A nanobody against a nuclear transport factor 2 family protein

The surface covered by the starting nanobody (VHH) combined a proline-containing loop, a neighbouring hydrophobic patch and an edge bearing arginines. It belonged to a nuclear transport factor 2 family protein from Hyphomicrobiales.

Target sequence: MPMFEDQIWRSEERLWLEGPAAYGELLHELCVMVFPAPVGILQGDAIIESLRGVPRWQGVTMTDKLLREPNSDTAMLAYKAEGRRQGSPPYHAYCSSSYVRRGDRWQMTHHQQTPAG

Starting nanobody: QVQLQESGGGLVQAGGSLKLSCTASGLTKRIFLMGWFRQIARKKREFVASIRIVGGKPNYLDSVKGRFIISRDDAKNTLYLQMNSLKPEDTAVYYCAALKSWWDVRDWEDTAYWGQGTQVTVSS

The two are predicted to dock like this:
Amino acid sequence: MPMFEDQIWRSEERLWLEGPAAYGELLHELCVMVFPAPVGILQGDAIIESLRGVPRWQGVTMTDKLLREPNSDTAMLAYKAEGRRQGSPPYHAYCSSSYVRRGDRWQMTHHQQTPAG
Amino acid sequence: QVQLQESGGGLVQAGGSLKLSCTASGLTKRIFLMGWFRQIARKKREFVASIRIVGGKPNYLDSVKGRFIISRDDAKNTLYLQMNSLKPEDTAVYYCAALKSWWDVRDWEDTAYWGQGTQVTVSS
């Protein structure tokens, strides 16, 4: 089985649904995340510390999934997300992420969301 | 319940300055970011400036960068917006907002706490 692709997509899903422990495991220390205003650009400890005690998405559906490998140590993802949370309408965004290989593990280096109209 | 109350709006001549305040009550430890938005006529509210509660990192709309300064006094639970070099196009109702998380920002009208707004009018 091509477990490496399944592992990366599972990692992406965990970063939507899970909290600080998953981020500590799955984020590269130089990871940058980009969101629309008012949030903007997050990096470093701000990504993980801002998740403490905050509820996460209760569900996510990822469609139009694309994974590209510029080289054996790099993966790039693109997909459309539907994030779901009780008490709010579904959130839709086109997303991109990048991962680098560190030994036997893949860690996220970049994530960006573009809300879909 | 979280309540936000703005003050400091008013009438000012172009080139002048105003300082807006937003005092929060009932605020929990779950607020990620506070910010200012403005609304002109019947348009959607426009982001102006924000500041993260932890770390104090500010973010600005490009057209106000260098003219507006956002800050927060944790002891008073008060958010400020110093507005300098004001222009007629800055005329709007200014709203204070508090956001609970960074990952739900597209639905900010439904998920943020909002004040009732304060009018800023800049005359030429």

Residues were numbered sequentially along each chain, not by an antibody scheme. All structures and binding outcomes were computed, and none was measured. Each variant was built from the best design so far, the current lead, and compared with it.

Variant 1. S50I replaced a CDR2 serine hydrogen-bonded to the backbone of target Pro38, and S101V a CDR3 serine that grazed target Val54. The result was a predicted loss, and the starting design remained the lead. No reliable binding arrangement emerged. Isoleucine cannot supply the serine's side-chain hydrogen bond, a possible cause, although neither replacement was tested alone.

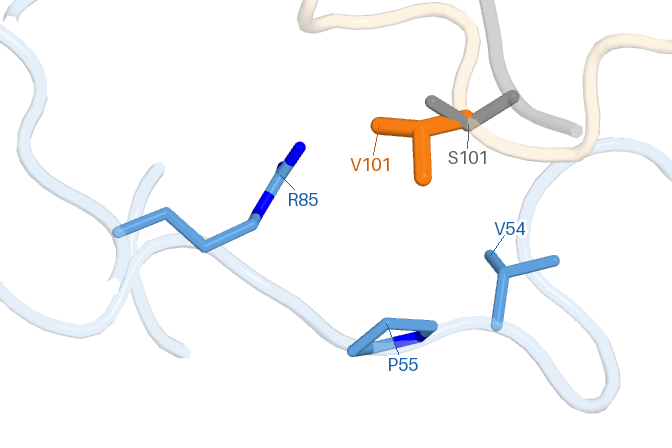
S101V near target Val54, Pro55 and Arg85, with the old side chain gray, the new one orange and target residues blue. Dashes in these pictures mark polar contacts in a single prediction; the text counts only contacts that most of the models share.

Variant 2. In CDR3, D104N removed a salt bridge to target Arg85 and a contact with target Trp57, while R106Y replaced an arginine lying against target Tyr91 and Pro115. The pair was predicted to be harmless but brought no advance, and was not kept. The new asparagine only brushed Arg85, and the tyrosine retained Tyr91. Binder Ser101 gained a hydrogen bond to the backbone of target Ser50, perhaps offsetting the lost bridge.

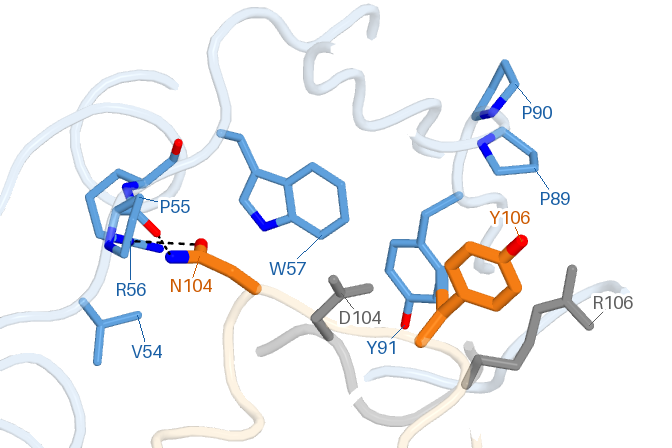
R106Y and D104N with target Arg56, Trp57, Pro89 and Tyr91.

Variant 3. F32Y added a hydroxyl to a CDR1 ring touching target Val39, Leu42 and Ser50. W102H replaced the CDR3 tryptophan that lay among target Tyr23, Met33, Phe35, Val39, Leu42 and Leu51 and hydrogen-bonded to target Ser50. This combination was predicted to be harmful and was discarded. The complex could not be modelled with confidence; the smaller, more polar histidine probably filled the hydrophobic patch poorly.

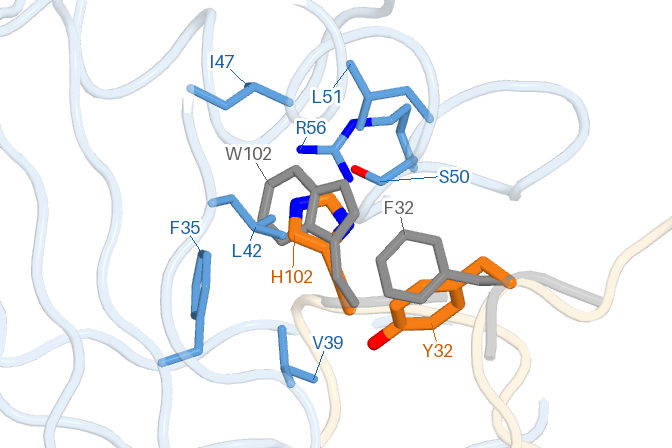
W102H and F32Y with target Phe35, Val39, Leu42, Ser50 and Leu51.

Variant 4. S50R and N59R replaced CDR2 residues hydrogen-bonded to the backbone of target Pro38, and D110F a CDR3 aspartate with no lasting target contact. A predicted loss followed, leaving the lead unchanged. The binder's placement was uncertain, possibly because long, charged arginines suited the nonpolar loop badly.

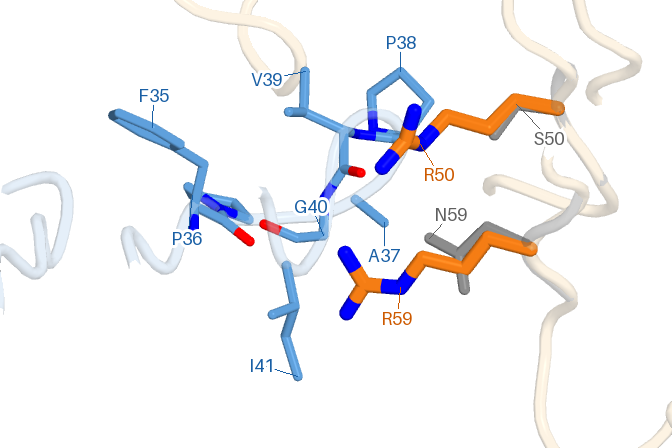
S50R and N59R, overlaid on the earlier design's pose, with target Ala37, Pro38, Val39 and Gly40.

Variant 5. L33F enlarged a CDR1 residue touching target Pro38. W102V replaced the tryptophan in the hydrophobic patch, and W103I its neighbour, which lay along target Val54 to Trp57. The variant was set aside as a predicted loss. It had no dependable pose. Valine is hydrophobic but far smaller than tryptophan, so size may have mattered at binder position 102.

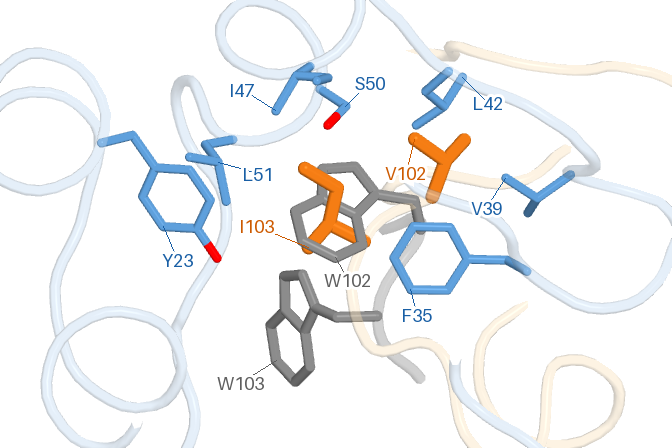
W102V and W103I with target Tyr23, Phe35, Val39, Leu42 and Leu51.

Variant 6. N59L removed the CDR2 hydrogen bond to target Pro38, W103D replaced the tryptophan along target Val54 to Trp57, and D107M changed a CDR3 residue without persistent contact. Together they gave a predicted gain and were carried forward. Binder Asp103 formed salt bridges with target Arg56 and Arg85 and a hydrogen bond with target Trp57. Binder Leu59 rested against target Ala37 and Pro38, while Met107 found no steady partner. Placing an acid among the arginines was a plausible benefit, though its share was not isolated.

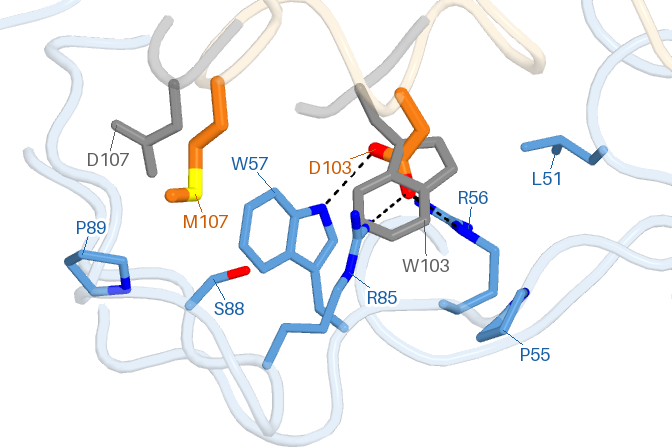
W103D and D107M with target Arg56, Trp57, Arg85 and Pro89.

Variant 7. L33T and L59I replaced leucines in CDR1 and CDR2 that both touched target Pro38, the latter also target Ala37. These were predicted to be harmful and were dropped. Both new residues only skimmed the loop, suggesting that side chains branched close to the backbone reached it less well than leucine.

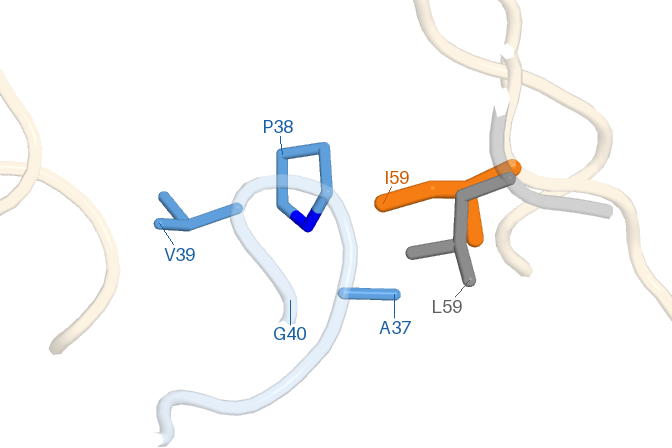
L59I beside target Ala37, Pro38, Val39 and Gly40.

Variant 8. F32E put an acid in place of the ring touching target Leu42 and Ser50, and W102R a base in place of the tryptophan in the hydrophobic patch. The outcome was a predicted loss, and the lead stood. The binder adopted a different pose, with its Glu32 bonding to target Arg85 and Ser88 and the backbone of its Arg102 to target Arg85. The nonpolar site apparently could not accommodate the new charges.

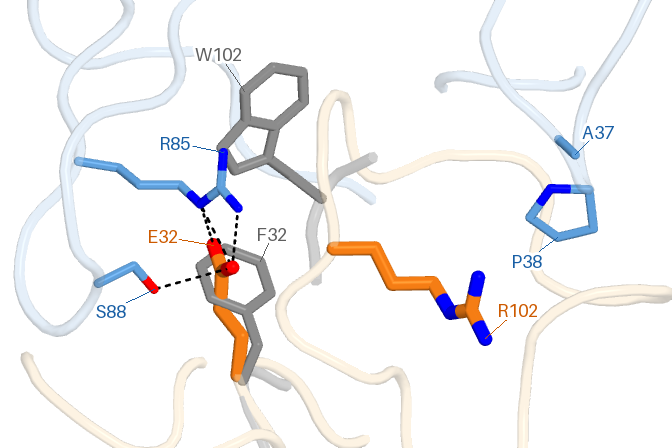
W102R and F32E, with the old binder overlaid on the new pose, near target Ala37, Pro38, Arg85 and Ser88.

Variant 9. In CDR3, W108L replaced a tryptophan that grazed target Pro38, and D110F the aspartate that lacked a stable partner. The pair was predicted to be helpful, and this variant became the current lead. Binder Leu108 settled against Pro38, Phe110 reached target Ser88 and Pro89, and binder Arg106 gained a hydrogen bond to target Gln113. Added nonpolar contact with the prolines probably contributed. D110F had also appeared in variant 4, which pointed to the arginines as the trouble there.

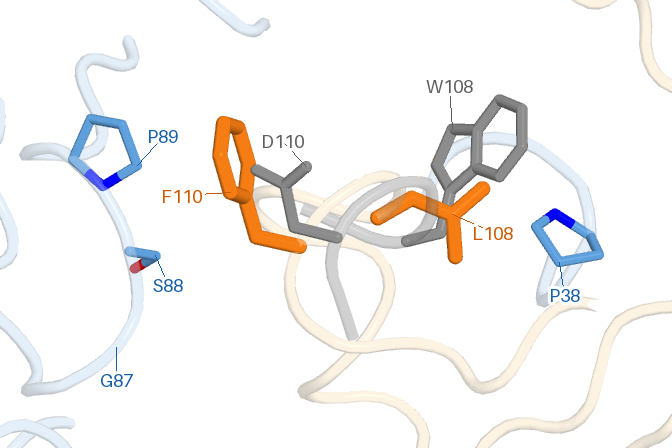
D110F and W108L with target Pro38, Gly87, Ser88 and Pro89.

Variant 10. In CDR1, R30L replaced an arginine lightly touching target Arg52 and Gly53, and L33R the leucine against target Pro38. A large predicted loss ruled the variant out. No convincing complex was obtained. A bulky charge facing the proline seemed the likelier cause, since binder Arg30 had contributed little contact.

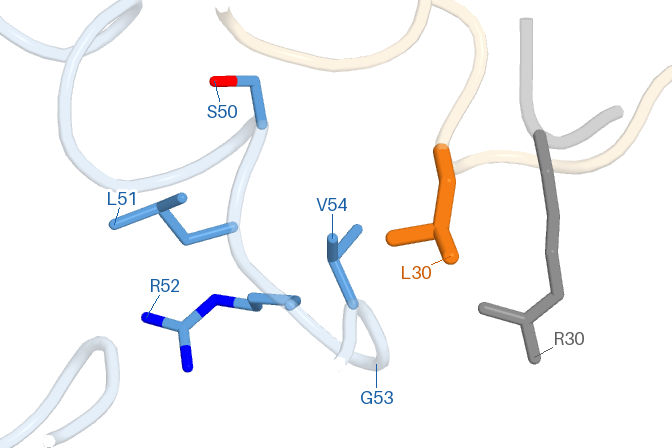
R30L, overlaid on the earlier design's pose, near target Ser50, Arg52, Gly53 and Val54.

Variant 11. R106Y replaced an arginine that touched target Trp57, Tyr91 and Gln113 but lay near the like charge of target Arg56. L108P and F110D replaced the residues against target Pro38 and against Ser88 and Pro89, respectively. Predicted binding was essentially unchanged, and the lead was retained. Binder Tyr106 spread across target Phe35, Pro36, Tyr91, Gln113 and Pro115, whereas Pro108 lost contact and Asp110 kept little. These effects may have cancelled.

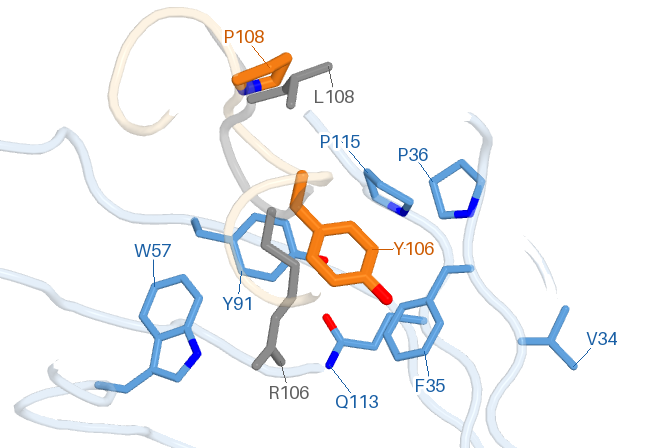
R106Y and L108P with target Phe35, Pro36, Tyr91, Gln113 and Pro115.

Variant 12. F32Q replaced the ring then touching target Ser50, and L99V shortened a CDR3 leucine against target Pro38. The pair was predicted to be very harmful and was not adopted. Binder Gln32 kept the Ser50 contact and bonded to the backbone of target Arg52, but Val99 fell short of the proline. The new polar bond evidently did not make up for the lost nonpolar surface.

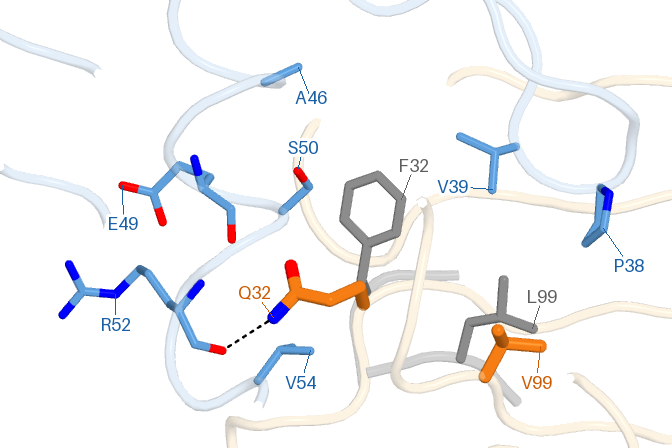
F32Q and L99V with target Pro38, Val39, Ser50 and Arg52.

Variant 13. R30E reversed the charge that brushed target Arg52 and Gly53, and L99V again shortened the leucine against target Pro38. This was a predicted loss, so the lead held. Neither new side chain made steady contact, despite the glutamate's opposite charge to that arginine. The shared L99V suggested that leucine's reach mattered, and the greater loss in variant 12 hinted at an added cost from F32Q.

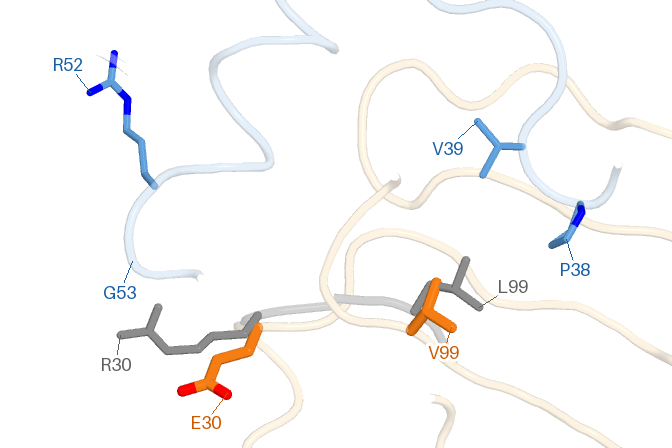
L99V and R30E with target Pro38, Val39, Arg52 and Gly53.

Variant 14. L99S replaced the same leucine against target Pro38, and R106G removed the side chain touching target Trp57, Tyr91 and Gln113. The predicted loss was large, and the variant was rejected. Its pose was unresolved, plausibly because both positions had surrendered most of their contact surface.

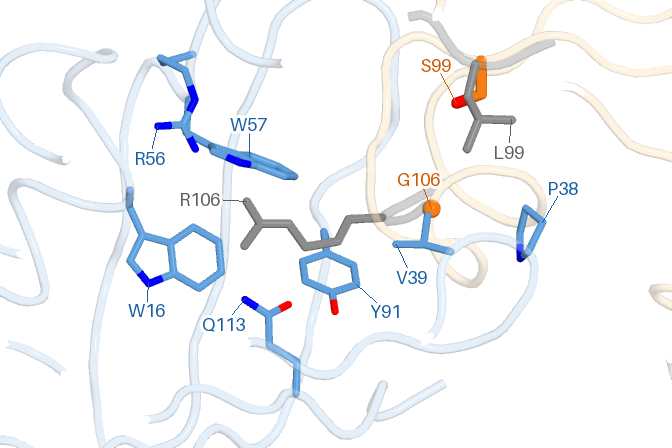
R106G and L99S, overlaid on the earlier design's pose, with target Pro38, Trp57, Tyr91 and Gln113.

Variant 15. R52M replaced a CDR2 arginine touching target Leu42, L59V shortened the leucine against target Ala37 and Pro38, and V105L enlarged a CDR3 valine against target Phe35, Pro36 and Val39. The set was predicted to be strongly harmful and was abandoned. Binder Met52 and Leu105 kept their partners, but Val59 only grazed the loop, Leu99 lost target Pro38 and Arg106 lost target Gln113. The larger Leu105 may have displaced its neighbours, although the contacts did not fully explain so large an effect.

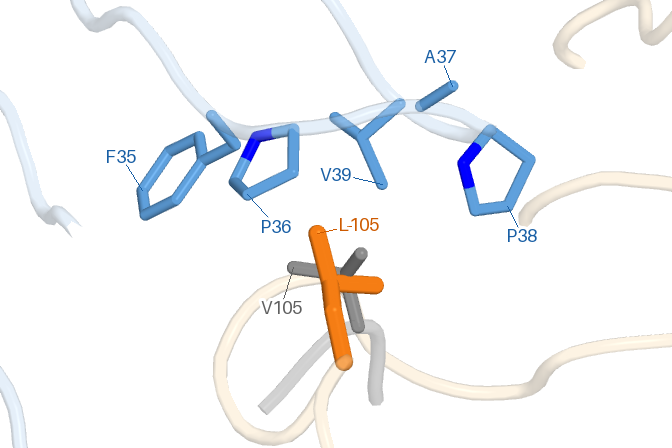
V105L beside target Phe35, Pro36, Pro38 and Val39.

Variant 16. V105A trimmed the valine against target Phe35, Pro36 and Val39, and R106Y replaced the arginine touching target Trp57, Tyr91 and Gln113. A predicted gain made this the new lead. Binder Ala105 gave up Phe35, while Tyr106 covered Phe35, Pro36, Tyr91, Gln113 and target Pro115. Binder Asp104 took over the salt bridge to target Arg85 from Asp103. The tyrosine removed a positive charge near target Arg56, but it had brought no net gain in variants 2 and 11. Any benefit therefore probably depended on its companions, here a smaller neighbour with Asp104, Leu108 and Phe110 left intact.

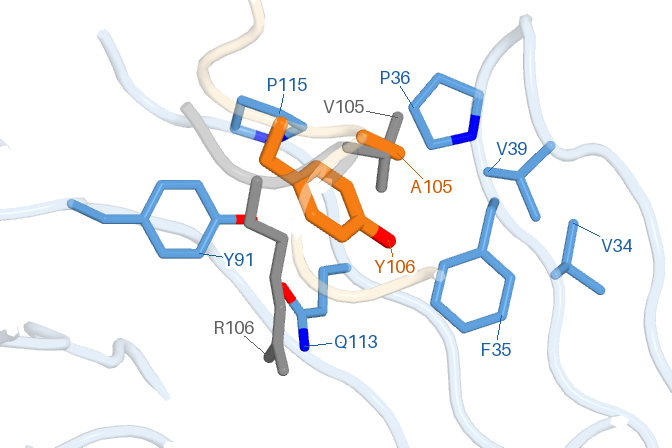
R106Y and V105A with target Phe35, Pro36, Val39, Tyr91 and Pro115.

Variant 16 was the best design overall, with a confidently modelled interface and a large predicted gain over the start. It carried N59L, W103D, V105A, R106Y, D107M, W108L and D110F.

Final nanobody: QVQLQESGGGLVQAGGSLKLSCTASGLTKRIFLMGWFRQIARKKREFVASIRIVGGKPLYLDSVKGRFIISRDDAKNTLYLQMNSLKPEDTAVYYCAALKSWDDAYMLEFTAYWGQGTQVTVSS

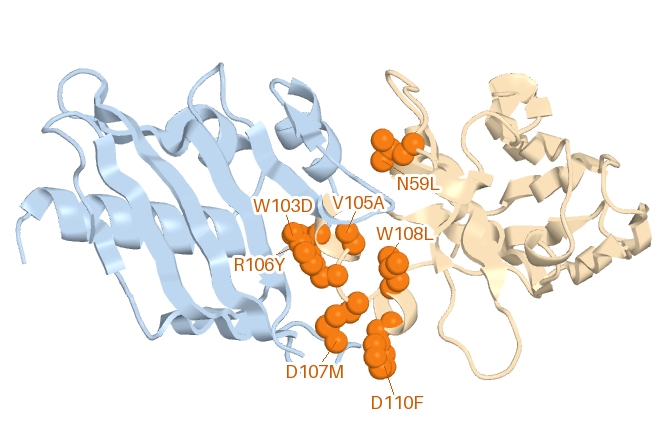
The final complex, with the target pale blue, the binder pale orange and side chains differing from the start shown as orange spheres.

The predictions favored a binder with Trp102 filling the target's hydrophobic patch and Phe32 beside it. Target Pro38 was best enclosed by binder leucines at 33, 99 and 108 and framework Phe37 and Phe47, with binder Ser50 hydrogen-bonding to its backbone. Leucine was also preferred to isoleucine or valine at binder position 59, though it made no firm contact in the final model. Acids at binder positions 103 and 104 suited target Arg56 and Arg85. A small residue at 105 paired well with tyrosine at 106, and binder Met107 and Phe110 covered target Pro89. Because replacements were always combined, these preferences remained inferences. The predictions argued against shrinking or charging binder Trp102, making Phe32 polar, shortening the leucines around target Pro38, or crowding that loop with arginines.